A minibinder against a mycobacterial HIT domain-containing protein

The target is a HIT domain-containing protein from Mycobacteriaceae: MTHVWGQAGENVGGGLIRTEQRLTGCSTCGFTLWTPVAALSVSQAGLYDDARFPGRLIVSLNEHVEHFDQADPHLLASFMSDLQEASLVLRKMANVERVNIAMLGNKEPHLHAHVIPRRVEDDNYGLSPWENAAPHSRLTSADQTIFVDLLKHGFAEVGRSTQAITS

The starting binder is a helical miniprotein of 80 residues: GIDDMTYDELLEKADEVAEKFRGKKGYVLKLYRIQQSFKSQASDGSDEEKLAAARQLLKELKELLEELEEEEEEEEEEEQ

Modelled complex:
Amino acid sequence: MTHVWGQAGENVGGGLIRTEQRLTGCSTCGFTLWTPVAALSVSQAGLYDDARFPGRLIVSLNEHVEHFDQADPHLLASFMSDLQEASLVLRKMANVERVNIAMLGNKEPHLHAHVIPRRVEDDNYGLSPWENAAPHSRLTSADQTIFVDLLKHGFAEVGRSTQAITS
Amino acid sequence: GIDDMTYDELLEKADEVAEKFRGKKGYVLKLYRIQQSFKSQASDGSDEEKLAAARQLLKELKELLEELEEEEEEEEEEEQ
């Protein structure tokens, strides 16, 4: 298991850096991530600005698929691997106890998942993210910048480890 | 001491110190500011720069832990 503060011991000059994300909307439905932080194998990850769960991500499938049951099984397996990677990124952030993953889609009919870091000190820790939730609040501009940078570093580090394992 | 530790030893110790904040309200954003500062300083740095960043990381986490311990001591005194 890699440490919260970074990967150690590998002699890899500079980490694998996920390419700078461009805002890309789905050509079918227009679904677009507001704050992209990584391109994954079949999806993109972006920061969802929610100070109740700092670091909350949206992971959106690149291909337009509306319903989970309509995804090609191999595409879905790759999407699940992307969600696993995003979950590990959050687990490597300080004080993340659990990661919750939810696919809803009631308002945005394009396959995507919320990947939500949960911390023991959260008032609603024992409940789903939507039960007894504090009022929505946003991160300060400075803190949002901090989380974007942390997430980009996290995906670069995890992507390097994942690629080394599979090669 | 900190000056004698390897990079990996420093990161392992930083993990141990950070764990003490589990369940403690008011420290999450402070921890992430420290973590971001470390990642920024260590990214693309020389071995010497990475080692210096790891030493600063551990120092800052220990200082924050002292703040937590002082708050807990004050809370215990107020309960008497």

The site combines a target helix, bearing Ile146, Phe147 and Leu150, with loops around Ala94 and Arg119. Acidic residues border it, among them Glu97, Glu121, Asp123, Asp143 and Asp149. The binder's second helix lies across this surface, while its first and third helices meet the target's N-terminal segment around Trp5. All structures and binding outcomes here are predicted rather than measured. Each design is made from the best one so far, called the template.

The first design carries Asp15Tyr in the binder's first helix, where the aspartate hydrogen-bonds to target His3 and Trp5. Relative to the template, the substitution makes a poorer predicted binder. Tyrosine rests against target Val4 but forms neither hydrogen bond, and the new packing probably does not repay their loss.

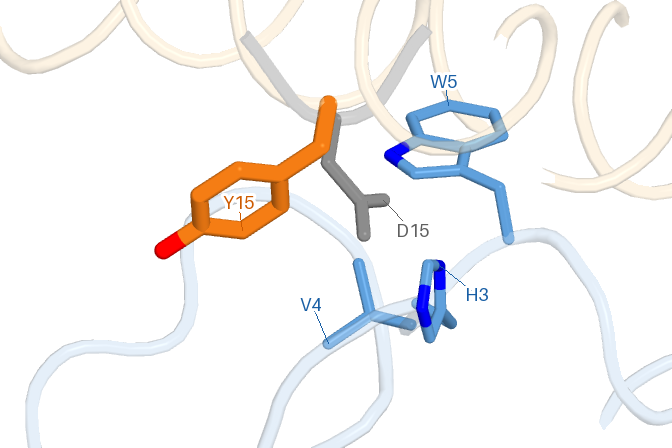
Asp15Tyr, with the old side chain in gray, the new one in orange, and target His3, Val4 and Trp5 in blue. In every panel, a dashed line is a polar contact in that particular model; only those that persist from model to model count as bonds in the text.

Glu12Ala shortens a first-helix side chain that lies against target His3. The prediction is essentially no change from the template, which is retained. Alanine scarcely reaches the histidine, suggesting that this contact contributes little.

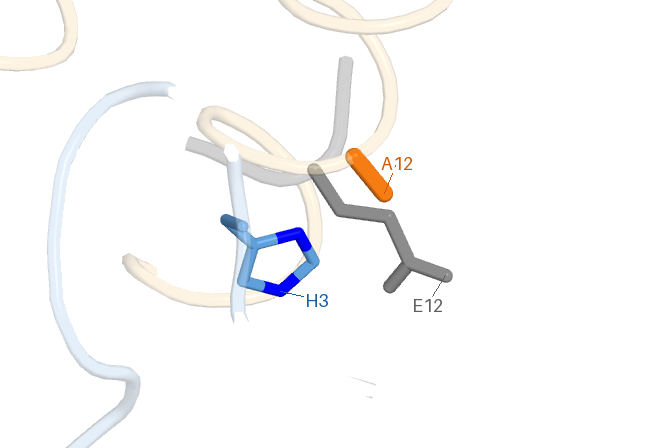
Glu12Ala beside target His3.

The next design combines Ala14Trp, Tyr32Leu and Gln35Thr. Ala14, in the first helix, touches target Trp5. In the second, Tyr32 sits among target Met93, Ala94, Arg119, Phe147 and Leu150, hydrogen-bonding to Arg119 and the Ala94 backbone, while Gln35 touches target Trp5 and Leu150 and bonds to the backbones of Val4 and Lys92. This variant is expected to bind far more weakly than the template. No reliable bound arrangement emerges. Removing the tyrosine's ring and hydroxyl is a plausible cause, but the three effects cannot be separated.

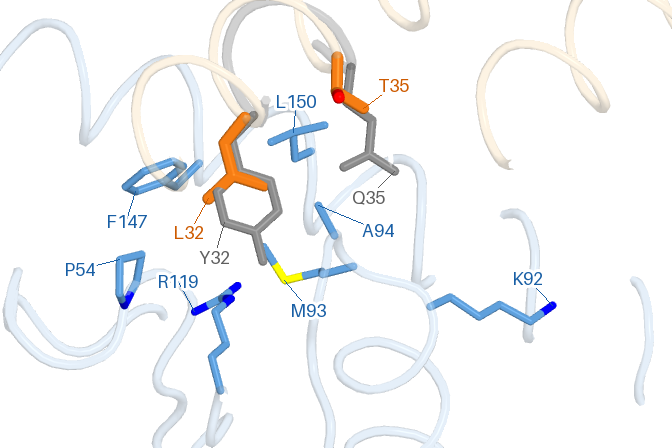
Tyr32Leu and Gln35Thr, with target residues including Lys92, Ala94, Arg119 and Leu150.

Gln36His replaces a second-helix glutamine that lies against target Ile146, Asp149 and Leu150 and hydrogen-bonds to the aspartate. With histidine present, the binder's hold is predicted to tighten, and this design becomes the template. The ring keeps the hydrogen bond and may offer Ile146 and Leu150 a flatter, more rigid surface. The gain comes even though binder Phe21 and Gln35 lose hydrogen bonds to target Asn95 and Lys92, respectively.

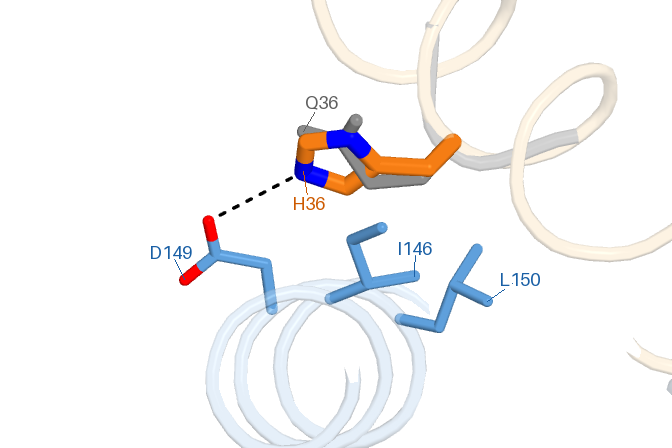
Gln36His against target Ile146, Asp149 and Leu150.

A helical turn farther on, Lys39Met removes a lysine that forms a salt bridge with target Glu157. Modelled binding strengthens, and the substitution is carried forward. Methionine settles against target Ala8, Asp149, Leu150 and His153, while binder Leu29 loses touch with target Asp143. A flexible nonpolar chain along the target helix seems to be worth more here than the ion pair.

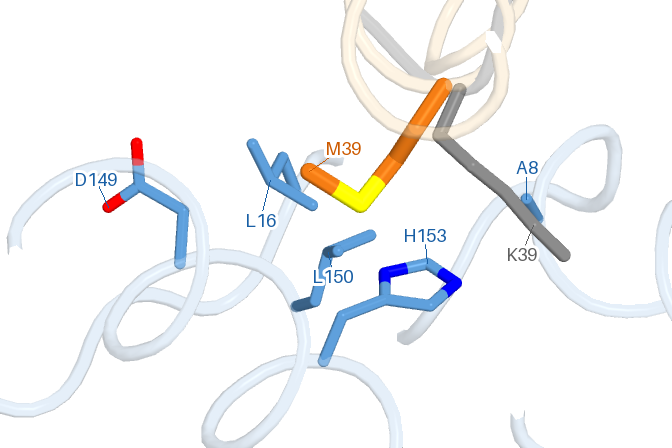
Lys39Met near target Ala8, Asp149, Leu150 and His153, with the earlier binder superimposed on the new pose.

Ser43Glu alters the loop after the second helix, where serine only grazes target Ala8, Glu10, Asn11 and His153. The substitution yields a predicted binder about equivalent to the template and is not kept. Glutamate merely brushes Asn11 and His153, so the position appears too peripheral for the added charge to matter.

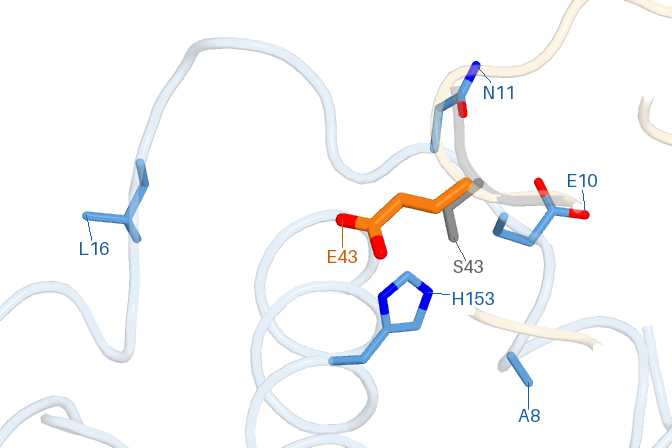
Ser43Glu near target Ala8, Glu10, Asn11 and His153.

In the same loop, Asp44Thr changes a residue joined to target Asn11 by a backbone hydrogen bond. The computed result is no appreciable change, and the template stands. Threonine makes no persistent contact with the target, which suggests that the bond is dispensable.

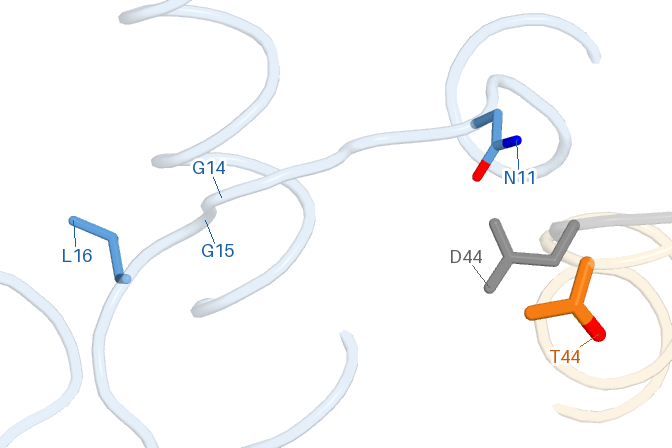
Asp44Thr near target Asn11, Gly14, Gly15 and Leu16.

Leu29Ile moves the branch point of a second-helix side chain that rests on target Pro54 and Phe147. One would expect this variant to bind about as tightly as the template, so leucine stays. Isoleucine reaches the same partners, and either aliphatic shape apparently serves at this size.

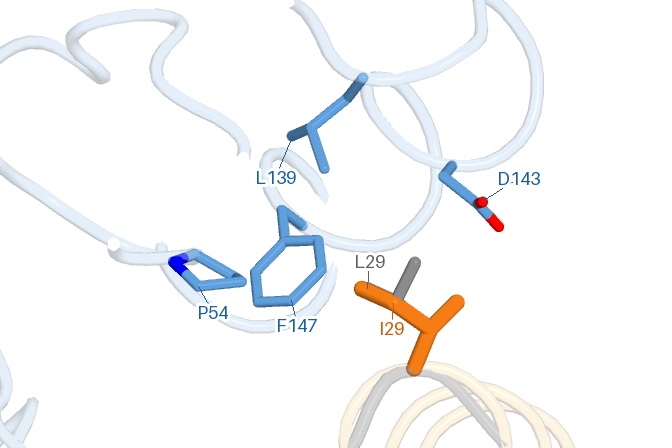
Leu29Ile with target Pro54, Leu139, Asp143 and Phe147.

Arg22Tyr lies in the loop before the second helix, where arginine pairs with target Glu97. With tyrosine in place, the predicted hold stays much the same, and the template is unchanged. Tyrosine hydrogen-bonds to Glu97 and lies against target Asn95 and Val120. Binder Ile34 and Gln35 gain contacts with target Trp5 and Val4, but binder Gly23 loses its backbone bond to target Glu121. These gains and losses may roughly cancel.

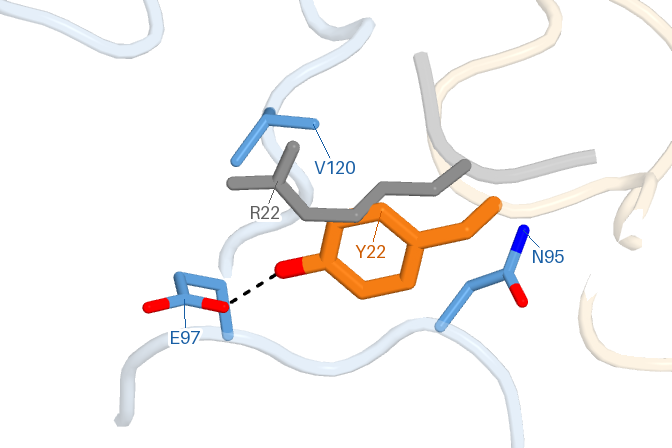
Arg22Tyr beside target Asn95, Glu97 and Val120.

Val28Tyr enlarges a residue near the start of the second helix that touches target Arg119. Computed binding declines relative to the template. The tyrosine reaches target Pro54 and Glu121 as well as Arg119, so the contacts alone do not explain the loss. A rigid, neutral ring may be poorly suited to this charged region.

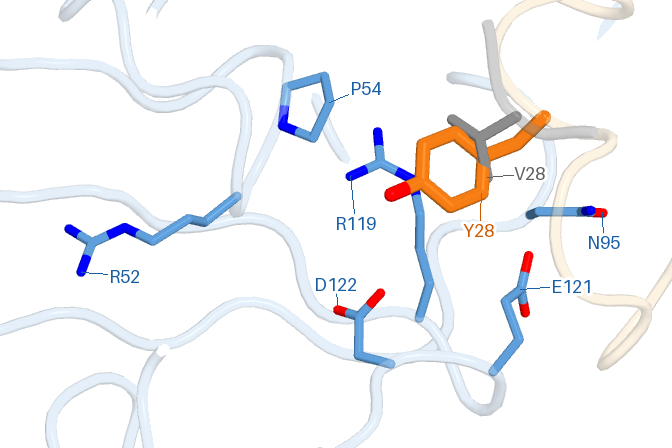
Val28Tyr among target residues including Pro54, Arg119, Glu121 and Asp122.

In the third helix, Leu61Ile changes a side chain in contact with target Trp5. The substitution leaves the design roughly the template's equal as a predicted binder, and it is not adopted. Isoleucine still meets the tryptophan, presumably supplying a similar nonpolar surface.

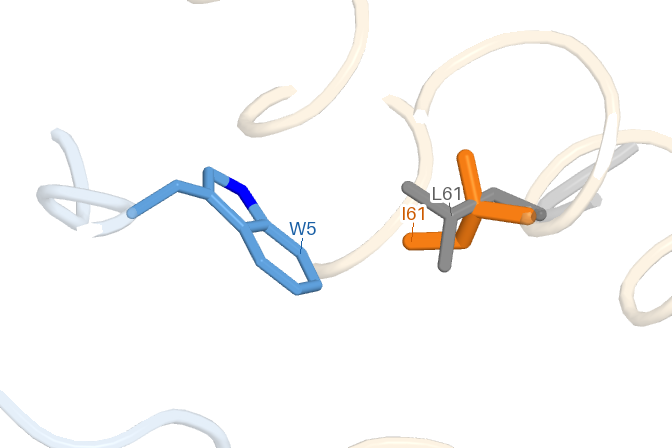
Leu61Ile beside target Trp5.

Arg33Met replaces a second-helix arginine that forms a salt bridge with target Asp143 and leans on Ile146. The prediction is a step back from the template. Methionine cannot form the ion pair and hardly reaches Ile146, and a renewed contact between binder Leu29 and target Asp143 apparently does not compensate. Unlike at binder position 39, trading charge for methionine here brings no added packing at the substituted residue.

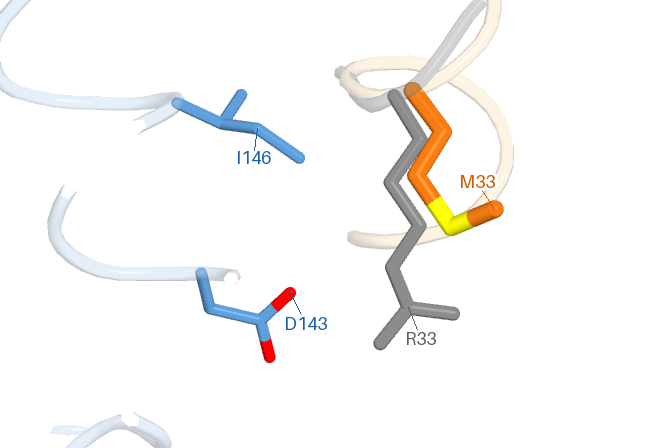
Arg33Met beside target Asp143 and Ile146.

Leu29Trp puts a large aromatic group where the binder's leucine meets target Pro54 and Phe147. Following this substitution, predicted binding is reduced. Tryptophan keeps both partners and adds target Leu139 and Asp143. Since isoleucine is tolerated, the likely difficulty is bulk: a side chain can touch more of the target while fitting it less well.

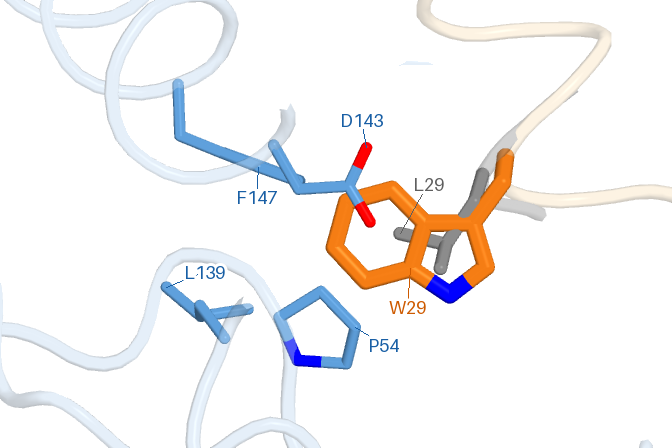
Leu29Trp with target Pro54, Leu139, Asp143 and Phe147.

Gln35Leu changes a second-helix glutamine that, in the current template, touches target Trp5 and Leu150 without hydrogen-bonding to the target. The variant is expected to bind more tightly, and it becomes the template. Leucine keeps both contacts and adds target Ala8, probably suiting these nonpolar neighbours better than an amide does. Elsewhere, binder Leu11 meets target His3, binder Val28 meets target Glu121, and binder Asp15 bonds to the backbone of target Trp5.

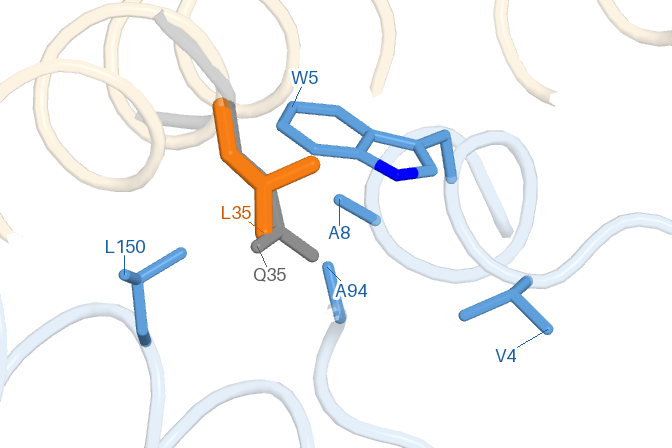
Gln35Leu among target Val4, Trp5, Ala8, Ala94 and Leu150.

Glu19Lys, Val28Arg and Ser40Met are made together. Binder Glu19 and Ser40, in the first and second helices, have no lasting target contact, while Val28 touches target Arg119 and Glu121. With these substitutions, the modelled hold tightens, and all three enter the template. Arg28 forms salt bridges with target Glu121 and Asp122, hydrogen-bonds to the backbones of Ala51 and Arg52, and lies against Pro54, though it also approaches the like charge of Arg119. The binder shifts, gaining a backbone bond between its Ala18 and target Asn95 while its Leu11 and Glu12 lose contacts with the target's N-terminal segment. Binder Lys19 and Met40 only skim target Asn95 and Asp149. Arg28, supplying the charge that tyrosine lacks, is thus the likeliest contributor, although no design isolates it.

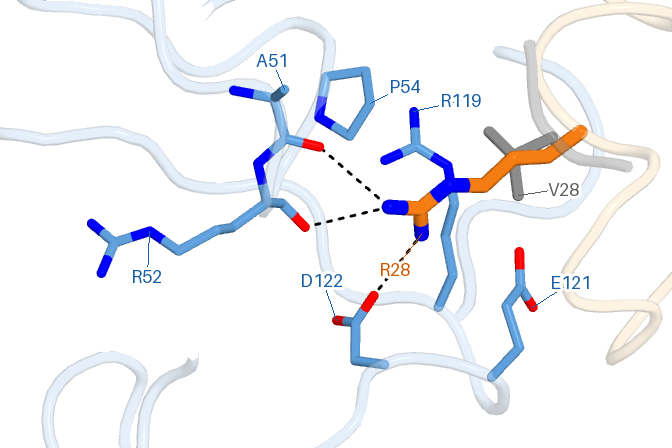
Val28Arg among target Ala51, Arg52, Pro54, Arg119, Glu121 and Asp122.

His36Tyr exchanges the binder ring that rests on target Ile146, Asp149 and Leu150 and hydrogen-bonds to the aspartate. Predicted binding falls relative to the template. Tyrosine makes the same contacts, but the binder shifts and its Tyr32 loses touch with target Leu150. The longer side chain may keep its own interactions at the cost of the helix's seating.

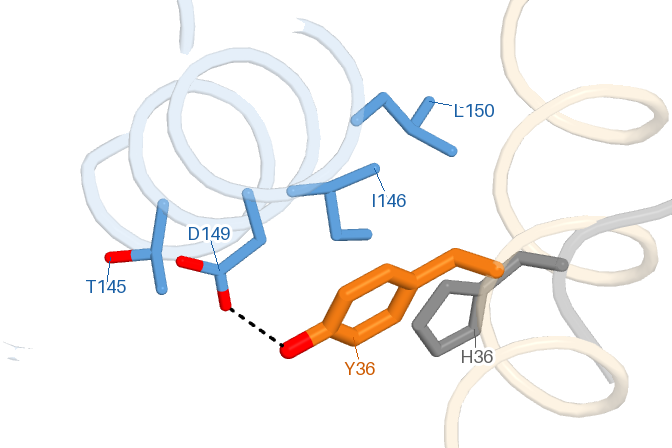
His36Tyr against target Thr145, Ile146, Asp149 and Leu150.

Another design combines Lys19Arg, Arg22Leu and Tyr32Phe. Binder Lys19 grazes target Asn95, Arg22 pairs with target Glu97 and touches Val120, and Tyr32 occupies its pocket, bonded to target Ala94 and Arg119. Together the substitutions make a far poorer predicted binder than the template. The complex cannot be modelled with confidence. Phenylalanine lacks the hydrogen-bonding hydroxyl, and leucine cannot engage Glu97 as arginine and tyrosine do, so either loss, or both, may be responsible.

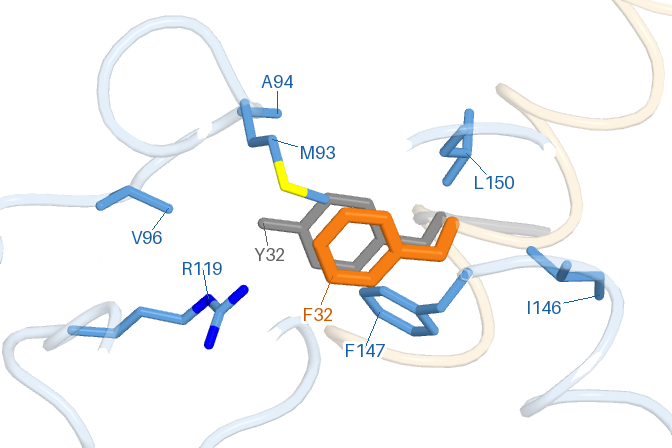
Tyr32Phe, superimposed on the earlier design's pose, with target residues including Ala94, Arg119, Phe147 and Leu150.

Lys24Glu, Tyr32Glu and Arg33Met change a loop lysine that brushes target Glu121, the same pocket tyrosine, and the arginine that meets target Asp143 and Ile146. The computed outcome is a large regression from the template. Again there is no dependable pose to inspect. Arg33Met is unfavorable alone, and the glutamates probably add to the cost by removing aromatic packing and bringing negative charge toward an acidic surface.

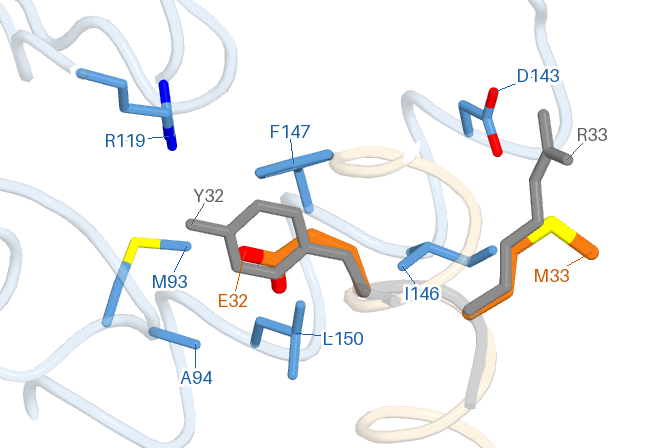
Tyr32Glu and Arg33Met, superimposed on the earlier design's pose, with target residues including Arg119, Asp143, Ile146 and Phe147.

The best design carries Glu19Lys, Val28Arg, Gln35Leu, Gln36His, Lys39Met and Ser40Met. Its interface is confidently modelled, and it is predicted to bind far better than the starting binder: GIDDMTYDELLEKADEVAKKFRGKKGYRLKLYRILHSFMMQASDGSDEEKLAAARQLLKELKELLEELEEEEEEEEEEEQ

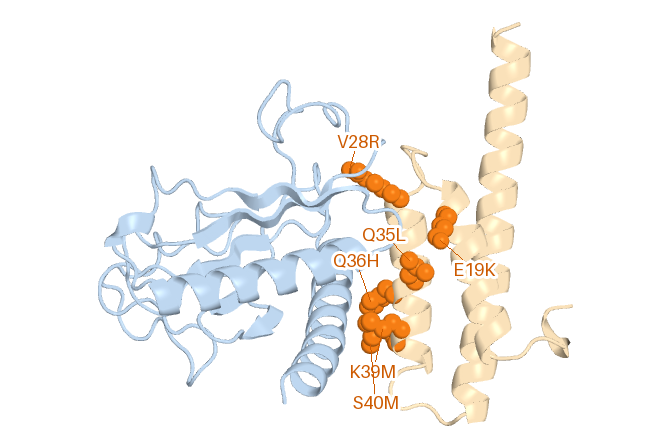
The final complex, with the target in pale blue, the binder in pale orange, and the side chains that differ from the start as orange spheres.

For this target, the predictions favor an interface carried by the binder's second helix and the loop before it. Binder Tyr32 provides both packing and hydrogen bonds between target Ala94, Arg119 and Phe147. Every design lacking it fares far worse, though none changes it alone. Around it, the preferred residues are leucine or isoleucine at position 29, a compact hydrogen-bonding histidine at 36, and nonpolar methionine at 39. Leucine is also favored at 35, although it is not among the final model's firm contacts.

Along the target's acidic border, the predictions favor positive charge: binder Arg33 facing Asp143 and, less certainly, binder Arg28 facing Glu121 and Asp122. Binder Lys25 pairs with target Asp123 but is untested, while position 22 can engage target Glu97 through either arginine or tyrosine. Binder positions 12, 43, 44 and 61 are indifferent to the changes tried. The changes to avoid are tyrosine at 15, 28 or 36, tryptophan at 29, loss of the charge at 33 and, most probably, replacement of Tyr32.